Editing a nanobody against the chaperone HslO

The target was the Hsp33 family molecular chaperone HslO from Pseudomonas.

Target sequence: MTDLPDTDYTQRFIFDDSDTRGELVALERSYAEVLAKHPYPEPVAQLLGELMAAASLLVGTLKFDGLLILQARSEGPIPLLMIECSSEREIRGLARYNADQIAADATLADLMPGGDLTLTVDPTIGQRYQGIVDLDGETLSECFTNYFVMSQQVGTRFKLFADGRRARGMLLQQLPADRLKDEEERAASWQHVTALASTLTADELLSLDNETVLHRLYH

Starting nanobody, numbered sequentially rather than by an antibody scheme: EVQLVESGGGLVQAGGSLRLSCAASGFTISVHTMTWYRQAPGKEREWVAAITHKGSTTYADSVKGRFTISRDNSKNTVYLQMNSLKPEDTAVYYCNVLLLLLEGGIQDYWGQGTQVTVSS

The two are predicted to dock like this:
């Protein structure tokens, strides 16, 4: 009897007291389907899973019908990572890599030096959006966080983890201020939520259920 | 809040030059494609030039070789250098950006525009 659910889950949440909203995603079925098509080395599978989690978070947060495409390129050991996610969260992915250049302990900078990621939102109706996420952070989590903070100047935090079997993502976003709320109080609340989120390890996000993660962020 | 403020327009004789500026606030231009459009009286708005975050540029055929778009990320500003101006370049010039907002999706922002008038 299998003890593992073979499904994908999402959960949206809002913390009214701290003007914070977010989303949690857990990808098992979709991740397994992508990895079944090719025996990727573990570092490549981890990056694919992190991108799949990012795509799922973005589709769940953005209002559109159509496709989201994340396409990362570099001149390094991984020339291409590509994730395509429909607004219904049907996810496809692939990578091109030079197998003899993939070290087991490789970092993002080792694998995709000087790389960038094209983020495409291709709605069925309306104008197509394309943005470039520089892959200059230590992790994909940092790269996506930096991109949206710079783009919107609104508090944003991504946490992305994958281990070749499970991919998990969390998005936190500070909501626009109600004109009646104290700016210092809002800043303190955001700092508190992000400080709590920063205590979540990869192992914890990968192993804890969504209710436990949310309880840890809300107390 | 996102704002784009154009400046540098004015009256110039045919063959002359002007440099337009677009100062952005409420977002950082460094990761975005920035675009110039123009609209002559009684005509539809016309795409003029674009510059990507990496500095790649594209131009409408009518301005190619005469106009140069550039960016200064440290000043959060985009420029349009217009040389060899012709009376048909007379228009209000607009700066434009598309942003992806997590709360609102794809959002299209425009400045108020700056008038360029080229006399013969």
């Amino acid at each position: 009897m299998t003890d593992l659910p073979d499904t994908d889950y999402t959960q949206r949440f809002i913390f009214d007291d701290s003007d914070t909203r977010g989303e949690l995603v857990a990808l098992e079925r979709s991740y397994a389907e992508v990895l079944a098509k090719h025996p990727y080395p573990e570092p490549v599978a981890q990056l694919l899973g992190e991108l799949m989690a990012a795509a799922s978070l973005l589709v769940g947060t953005l209002k559109f019908d159509g496709l989201l495409i994340l396409q990362a390129r570099s001149e390094g050991p991984i020339p291409l990572l590509m994730i395509e996610c429909s607004s219904e969260r049907e996810i496809r992915g692939l990578a091109r890599y030079n197998a003899d250049q993939i070290a087991a302990d490789a970092t993002l900078a080792d694998l995709m030096p000087g790389g960038d990621l094209t983020l495409t939102v291709d709605p069925t109706i309306g104008q197509r959006y394309q943005g470039i996420v520089d892959l200059d952070g230590e992790t994909l989590s940092e790269c996506f966080t930096n991109y949206f903070v710079m783009s919107q100047q609104v508090g944003t935090r991504f946490k992305l983890f994958a281990d070749g079997r499970r991919a998990r993502g969390m998005l936190l976003q500070q909501l626009p201020a109600d004109r009646l709320k104290d700016e210092e109080e809002r800043a303190a609340s955001w700092q508190h939520v992000t400080a709590l989120a920063s205590t979540l390890t990869a192992d914890e996000l990968l192993s804890l259920d969504n209710e436990t993660v949310l309880h840890r962020l809300y107390h | 809040e996102v704002q784009l403020v154009e400046s540098g327009g004015g009256l110039v004789q045919a063959g002359g030059s002007l440099r337009l500026s677009c100062a952005a606030s409420g977002f950082t231009i460094s990761v975005h494609t920035m675009t110039w459009y123009r609209q002559a009286p009684g005509k539809e708005r016309e795409w003029v030039a674009a510059i990507t975050h990496k500095g790649s540029t594209t131009y409408a055929d009518s301005v190619k070789g005469r106009f140069t778009i550039s960016r200064d990320n440290s000043k959060n500003t985009v420029y349009l250098q217009m040389n060899s101006l012709k009376p048909e370049d007379t228009a209000v010039y607009y700066c434009n950006v598309l942003l992806l907002l997590l709360e609102g999706g794809i959002q299209d922002y425009w400045g108020q525009g700056t008038q360029v008038t080229v006399s013969s």

All the structures and outcomes described here were predicted by computer, and none was measured in an experiment.

The first variant, V31A/H32S/L98S, left predicted affinity about the same. In the binder's CDR1 loop, Ala31 still lay against target Tyr147, as valine had, while Ser32 gave up the histidine's hydrogen bond and packing with target Ser151. In CDR3, Ser98 rested on target Tyr129, whereas leucine had rested on Gln127. Binder His53 also gained a hydrogen bond to target Asp134. Either the lost contacts mattered little or the gains offset them. The starting design was kept.

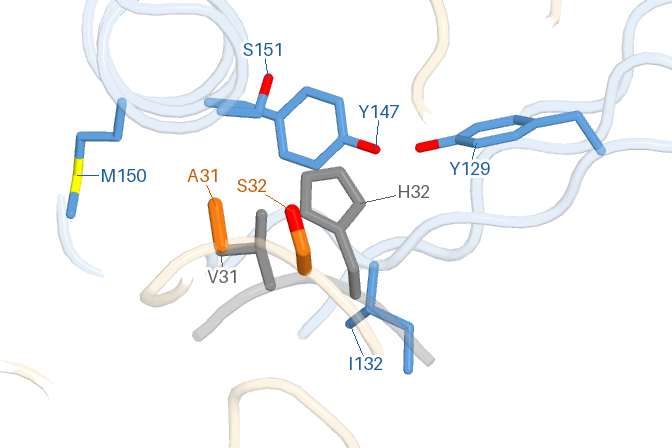
V31A and H32S near target Tyr147, Met150 and Ser151, with old side chains in gray, new ones in orange and target residues in blue. Only one of the repeated predictions is pictured each time, with dashes for its possible hydrogen bonds; the discussion ignores those that don't recur across predictions.

The single edit I106L decreased predicted affinity. Ile106, in CDR3, had nestled against target Val121, Pro123 and Tyr129, and with leucine the binder could not be placed reliably. The two side chains are equally large and both hydrophobic, but they branch at different carbons, so this patch appeared sensitive to shape. The edit was dropped.

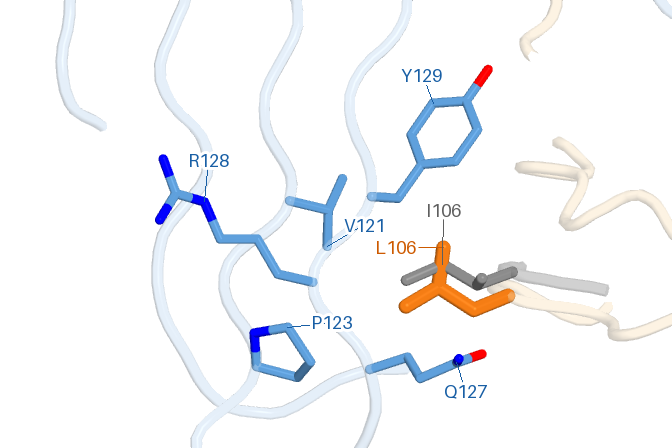
I106L beside target Val121, Pro123 and Tyr129.

With T28S/H32Q/I106P, predicted affinity was essentially unchanged. In CDR1, Ser28 preserved the backbone-to-backbone hydrogen bond with target Met150 and traded threonine's other hydrogen bond to that residue for packing. Binder Gln32 still hydrogen-bonded to target Ser151, while Pro106 retained only Tyr129 among isoleucine's target partners. Elsewhere, binder His53 bonded to target Asp134 and binder Glu103 formed a salt bridge with target Lys63, which may have compensated. Proline was thus tolerated in this combination, but the starting design stayed in place.

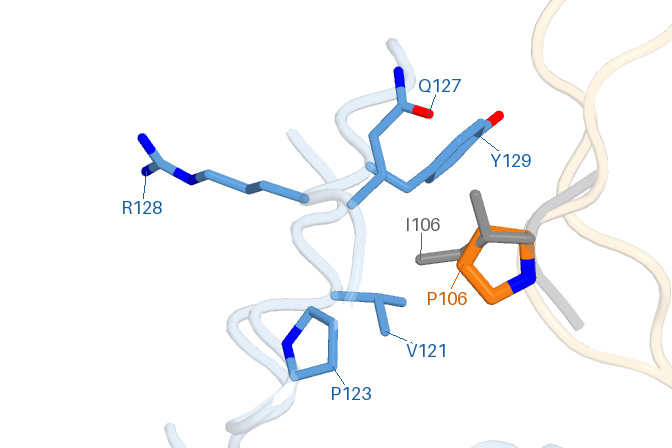
I106P with target Val121, Pro123 and Tyr129.

Predicted affinity decreased sharply with K54D/G105K/I106V, which gave no dependable model of the complex and was discarded. Lys54, in CDR2, had formed a salt bridge with target Asp116, so aspartate would bring like charges together. In CDR3, a long, charged lysine replaced Gly105, which had grazed target Leu62, and valine shortened the side chain at 106. Any of these could have been responsible.

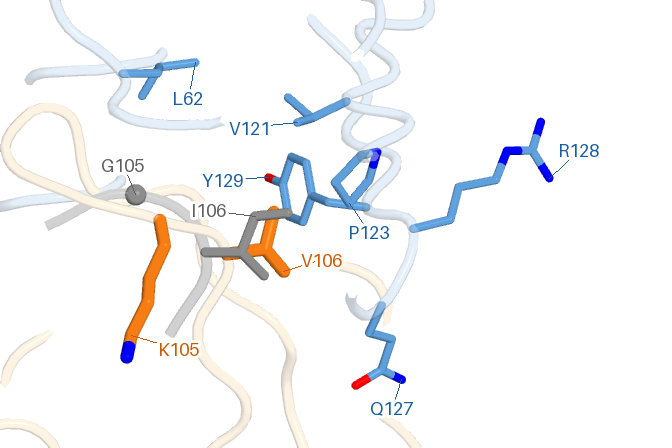
I106V and G105K near target Leu62, Val121, Pro123 and Tyr129.

F27A/V31P/L102Y brought a large decrease in predicted affinity. In CDR1, Phe27 had lightly touched target Met150, Ser151 and Gln153, and Val31 had leaned on target Tyr147. In CDR3, Leu102 had fitted against target Thr61, Phe148 and Gln173, with its backbone bonded to target Arg21. The variant's binding arrangement was uncertain. Alanine and proline may have reshaped CDR1, or tyrosine may have been too bulky for leucine's site. None of the edits was kept.

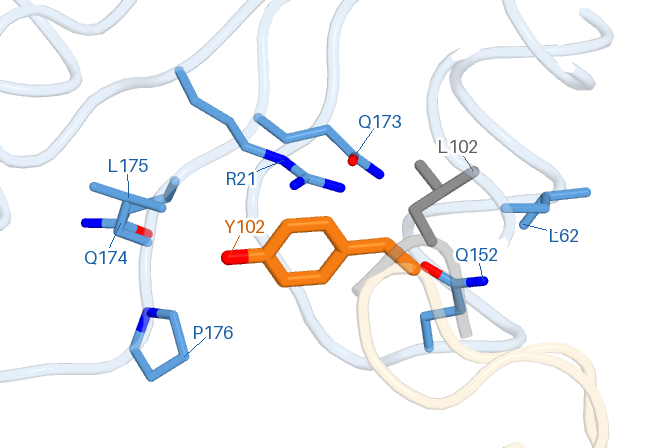
L102Y among target Arg21, Leu62, Gln152 and Gln173.

T28S/L98Q/E103N increased predicted affinity. Where binder Leu98 had simply rested on target Gln127, glutamine hydrogen-bonded to it and lay against target Tyr129, a plausible match for a partly polar surface. Binder Ser28 again held target Met150 through backbone bonding and packing. In CDR3, Asn103 lost the glutamate's salt bridge to target Arg21 and made only glancing contacts, so that bridge seemed dispensable. The bond from binder His53 to target Asp134 returned, although it had also appeared in variants that brought no gain. No edit could be credited alone, and all three were carried forward in the best design so far.

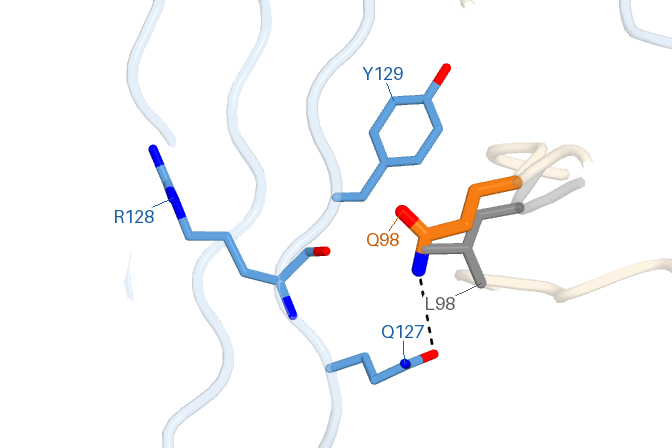
L98Q beside target Gln127, Arg128 and Tyr129.

Adding V31A/L101Q to that design produced an increase in predicted affinity. Leu101, in CDR3, had by then only brushed target Leu62, Ser151 and Gln152. Glutamine formed hydrogen bonds to the backbone of target Ser151 and to Gln153, suggesting that an amide suited this polar stretch better than a hydrocarbon. Binder Ala31 stayed on target Tyr147 but lost the contact that valine had acquired with Met150, and framework residue Val2 settled against target Gln153. Both edits joined the best design so far, with their separate contributions unresolved.

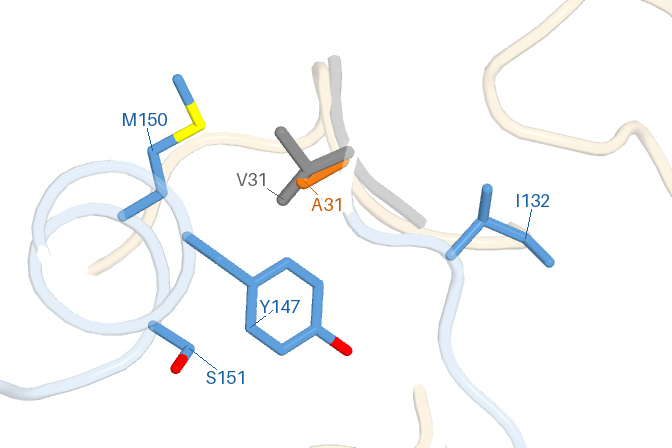
V31A near target Ile132, Tyr147, Met150 and Ser151.

Next came H32G, and predicted affinity increased. Binder His32 had been lying against target Tyr147, whereas glycine made no lasting contact. Around it, binder Ala31 shifted from target Tyr147 to Met150 and Ser151, and binder Lys54 gained a salt bridge to target Asp134. Meanwhile, binder Gln98 and Gln101 lost their hydrogen bonds to target Gln127 and Gln153, respectively. This mixed exchange did not clearly explain the gain, though removing the ring may have let CDR1 sit more comfortably. Gly32 became part of the best design so far.

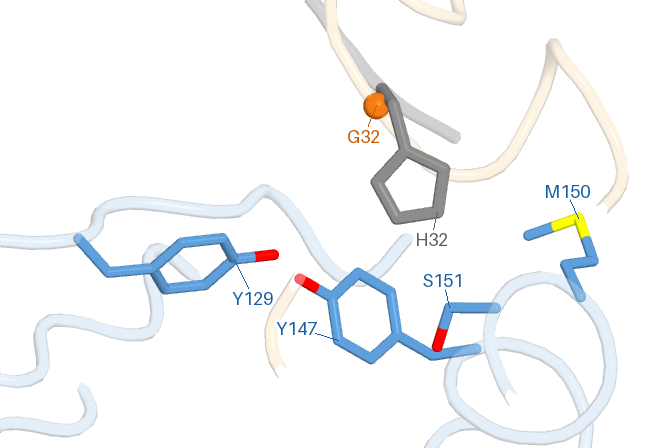
H32G with target Tyr129, Tyr147, Met150 and Ser151.

G26I/L100F greatly decreased predicted affinity. In CDR1, the backbone hydrogen bond from Gly26 to target Gln153 gave way to packing by isoleucine. In CDR3, Leu100 had occupied a hydrophobic pocket formed by target Leu62, Val121, Tyr129 and Phe148. Phenylalanine kept those partners and also reached target Leu58 and Leu119, but binder Ile106 came away from target Pro123. The ring may have crowded the pocket, or the loop may have needed glycine at 26. Touching more of the target did not ensure a better fit, and the pair was rejected.

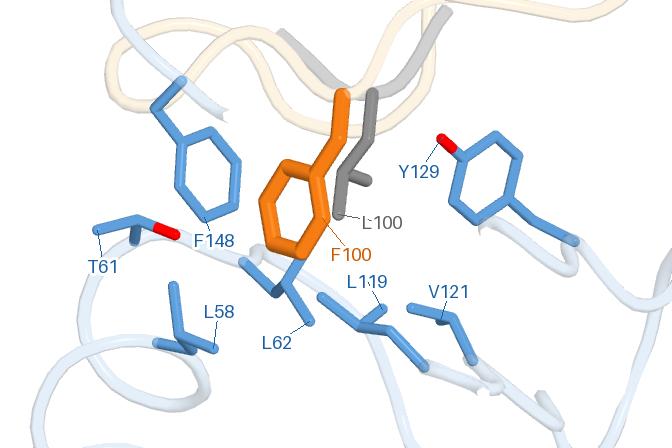
L100F among target Leu58, Leu62, Leu119, Val121, Tyr129 and Phe148.

For L100Y/N103R/I106T, the decrease in predicted affinity was large, and no trustworthy placement emerged. Tyrosine would push a ring and a hydroxyl into the nonpolar pocket of binder Leu100. Arginine at 103 would put a positive charge near target Arg21, which asparagine had skimmed. Threonine would offer less hydrophobic surface than Ile106 to target Val121, Pro123, Arg128 and Tyr129. Each was a plausible cost, and the best design so far was retained.

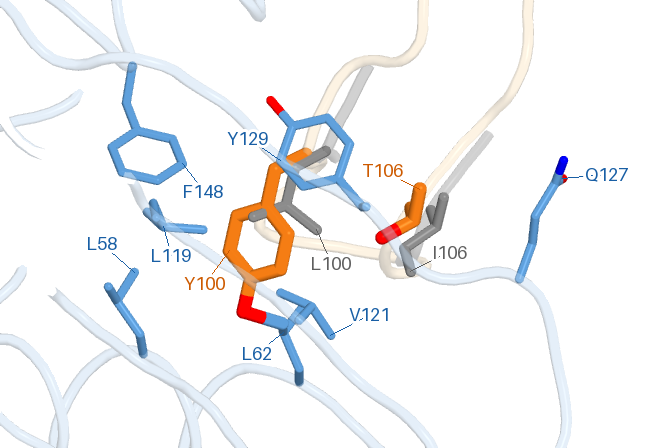
L100Y and I106T near target Leu62, Val121, Tyr129 and Phe148.

G26A/L99E/L100T decreased predicted affinity steeply. The complex was too uncertain to show new contacts, leaving only the old ones as clues. Threonine probably filled the pocket of binder Leu100 poorly, being smaller and more polar. Glutamate introduced a charge where binder Leu99 had made faint contact with target Tyr129 and Ser151, and alanine may have constrained the backbone through which binder Gly26 had bonded to target Gln153. The edits were set aside.

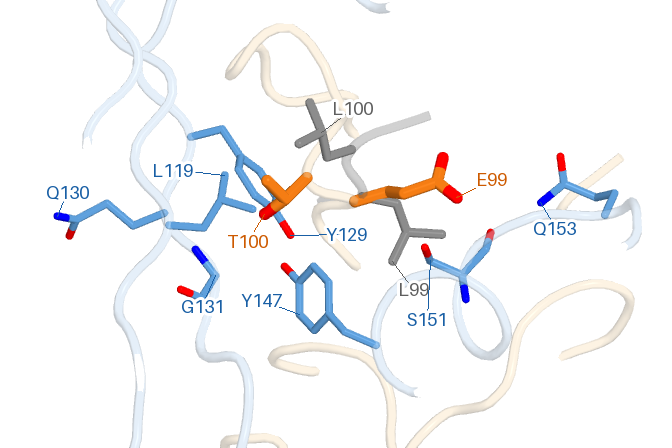
L100T and L99E, overlaid on the earlier design's pose, near target Leu119, Tyr129, Tyr147 and Ser151.

On its own, L102K caused a large decrease in predicted affinity. In the best design so far, Leu102 sat among target Thr61, Leu62, Phe148, Gln152, Leu171 and Gln173, and its backbone hydrogen-bonded to Gln152. With lysine, no convincing binding arrangement was found. The likely reason was the cost of taking a charged group out of water and into a substantially nonpolar site. Leucine stayed.

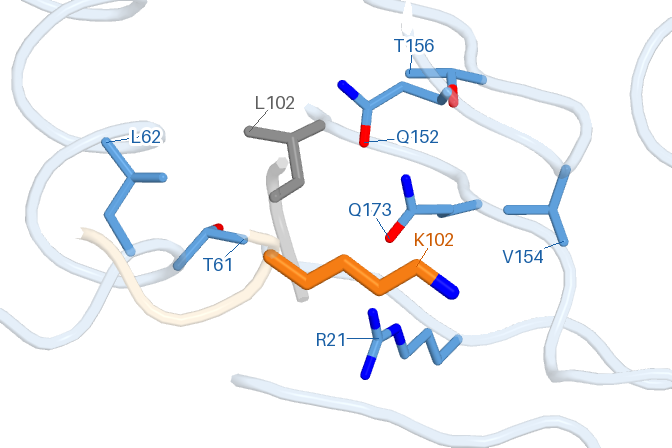
L102K, overlaid on the earlier design's pose, near target Thr61, Leu62, Gln152 and Gln173.

S30L made no appreciable difference to predicted affinity. Serine at this CDR1 position had only grazed target Met150, and leucine did the same. The position seemed to lie at the rim of the interface, where extra hydrophobic surface had little to cover. The edit was not adopted.

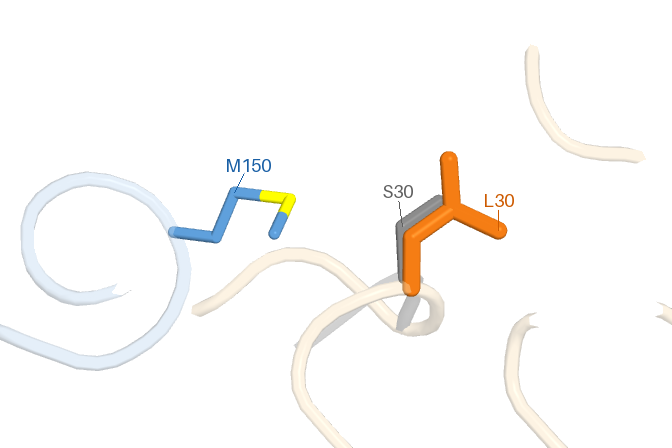
S30L beside target Met150.

Predicted affinity decreased with H53Y. In CDR2, His53 had lain against target Ile132 and hydrogen-bonded to Asp134. Tyrosine preserved both interactions and added packing against Asp134, so the contacts did not account for the loss. The smaller histidine ring may simply have fitted this target strand better, and it was kept.

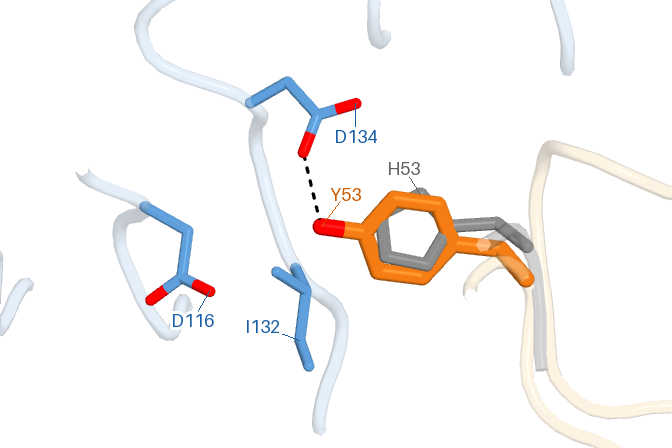
H53Y with target Asp116, Ile132 and Asp134.

The pair L99V/I106Q strongly decreased predicted affinity. Binder Val99 remained peripheral, as leucine had been, but Gln106 held none of isoleucine's contacts with target Val121, Pro123, Arg128 and Tyr129. Binder Leu100 gained packing with target Leu119 and backbone hydrogen bonds to Tyr147 and Ser151. However, binder Val2 and Gly26 let go of target Gln153, and binder Lys54 lost its bridge to target Asp116. Vacating the patch under position 106 may have shifted the whole nanobody, although a role for Val99 could not be excluded. Neither edit went forward.

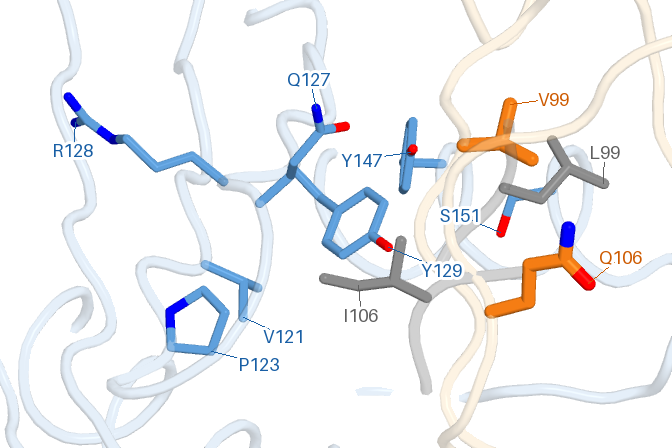
I106Q and L99V near target Val121, Pro123, Tyr129, Tyr147 and Ser151.

With S28V/S30R/L102M, predicted affinity decreased by a wide margin. Binder Val28 maintained serine's backbone bond and packing with target Met150, which Arg30, like Ser30, scarcely reached. Binder Met102 lost target Leu62 but extended to Leu58 and Phe158. Elsewhere, binder Leu100 picked up target Leu119, and binder His53 lost its hydrogen bond to target Asp134. Flexible methionine may have fitted less snugly than leucine, but these modest changes did not readily explain so large a loss. The variant was dropped.

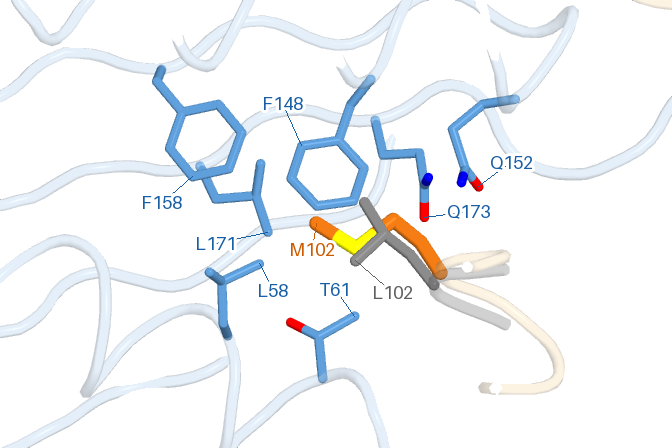
L102M among target Leu58, Thr61, Phe148, Phe158 and Leu171.

L100W/L102Y led to a large decrease in predicted affinity and left the binder without a well-defined position. Both leucines had rested against target Leu62 and Phe148, with their backbones hydrogen-bonded to target Gln152. Large aromatic side chains probably overfilled these adjoining sites, in line with the other variants that put a ring at either position, although no such edit was tested alone. The leucines were retained.

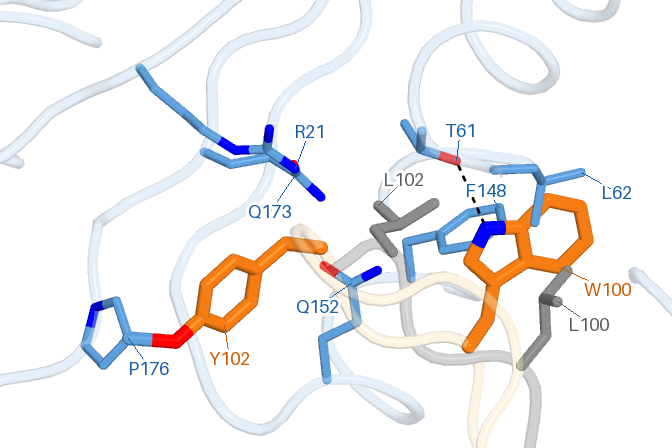
L100W and L102Y near target Thr61, Leu62, Phe148 and Gln152.

The best design overall was the one produced by the H32G step, carrying T28S/V31A/H32G/L98Q/L101Q/E103N. Its predicted affinity was far higher than that of the starting nanobody, and its interface was modelled with confidence.

Final sequence: EVQLVESGGGLVQAGGSLRLSCAASGFSISAGTMTWYRQAPGKEREWVAAITHKGSTTYADSVKGRFTISRDNSKNTVYLQMNSLKPEDTAVYYCNVQLLQLNGGIQDYWGQGTQVTVSS

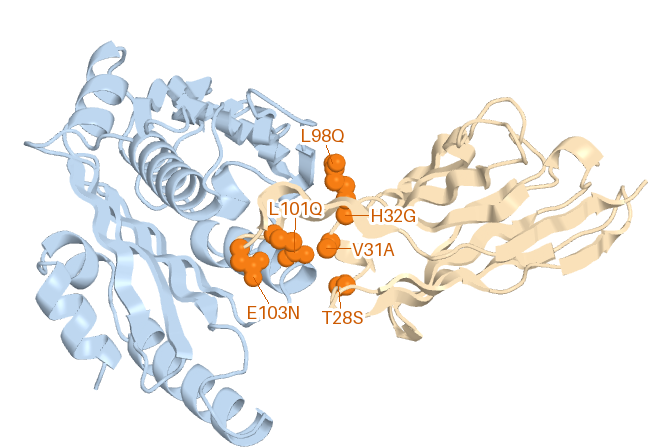
The whole final complex, with the target in pale blue, the binder in pale orange and the side chains that differ from the start as orange spheres.

Against this target, the predictions favored a hydrophobic core in CDR3. Binder Leu100 and Leu102 filled adjoining sites around target Leu62 and Phe148 while their backbones bonded to Gln152, and binder Ile106 covered target Val121, Pro123, Arg128 and Tyr129. Lysine at 102 and even leucine at 106 were disfavored as single edits. Every combination that replaced Leu100 or Leu102 also fared poorly, as did those with valine, threonine or glutamine at 106, where only proline was tolerated, alongside other edits.

Around that core, the predictions favored small or polar residues. In CDR1, Gly26 and Ser28 offered backbone hydrogen bonds to target Gln153 and Met150, Phe27 and Ala31 lay against target Ser151, and glycine was preferred to histidine at 32. In CDR2, His53 and a positive Lys54 complemented target Ile132 and the acidic Asp116 and Asp134. Amides at binder positions 98, 101 and 103 suited the polar margins, though each arrived with other edits. The changes to avoid, on these predictions, were added bulk or charge in the leucine sites, tyrosine at 53 and, less certainly, an acidic residue at 54 or the loss of glycine at 26.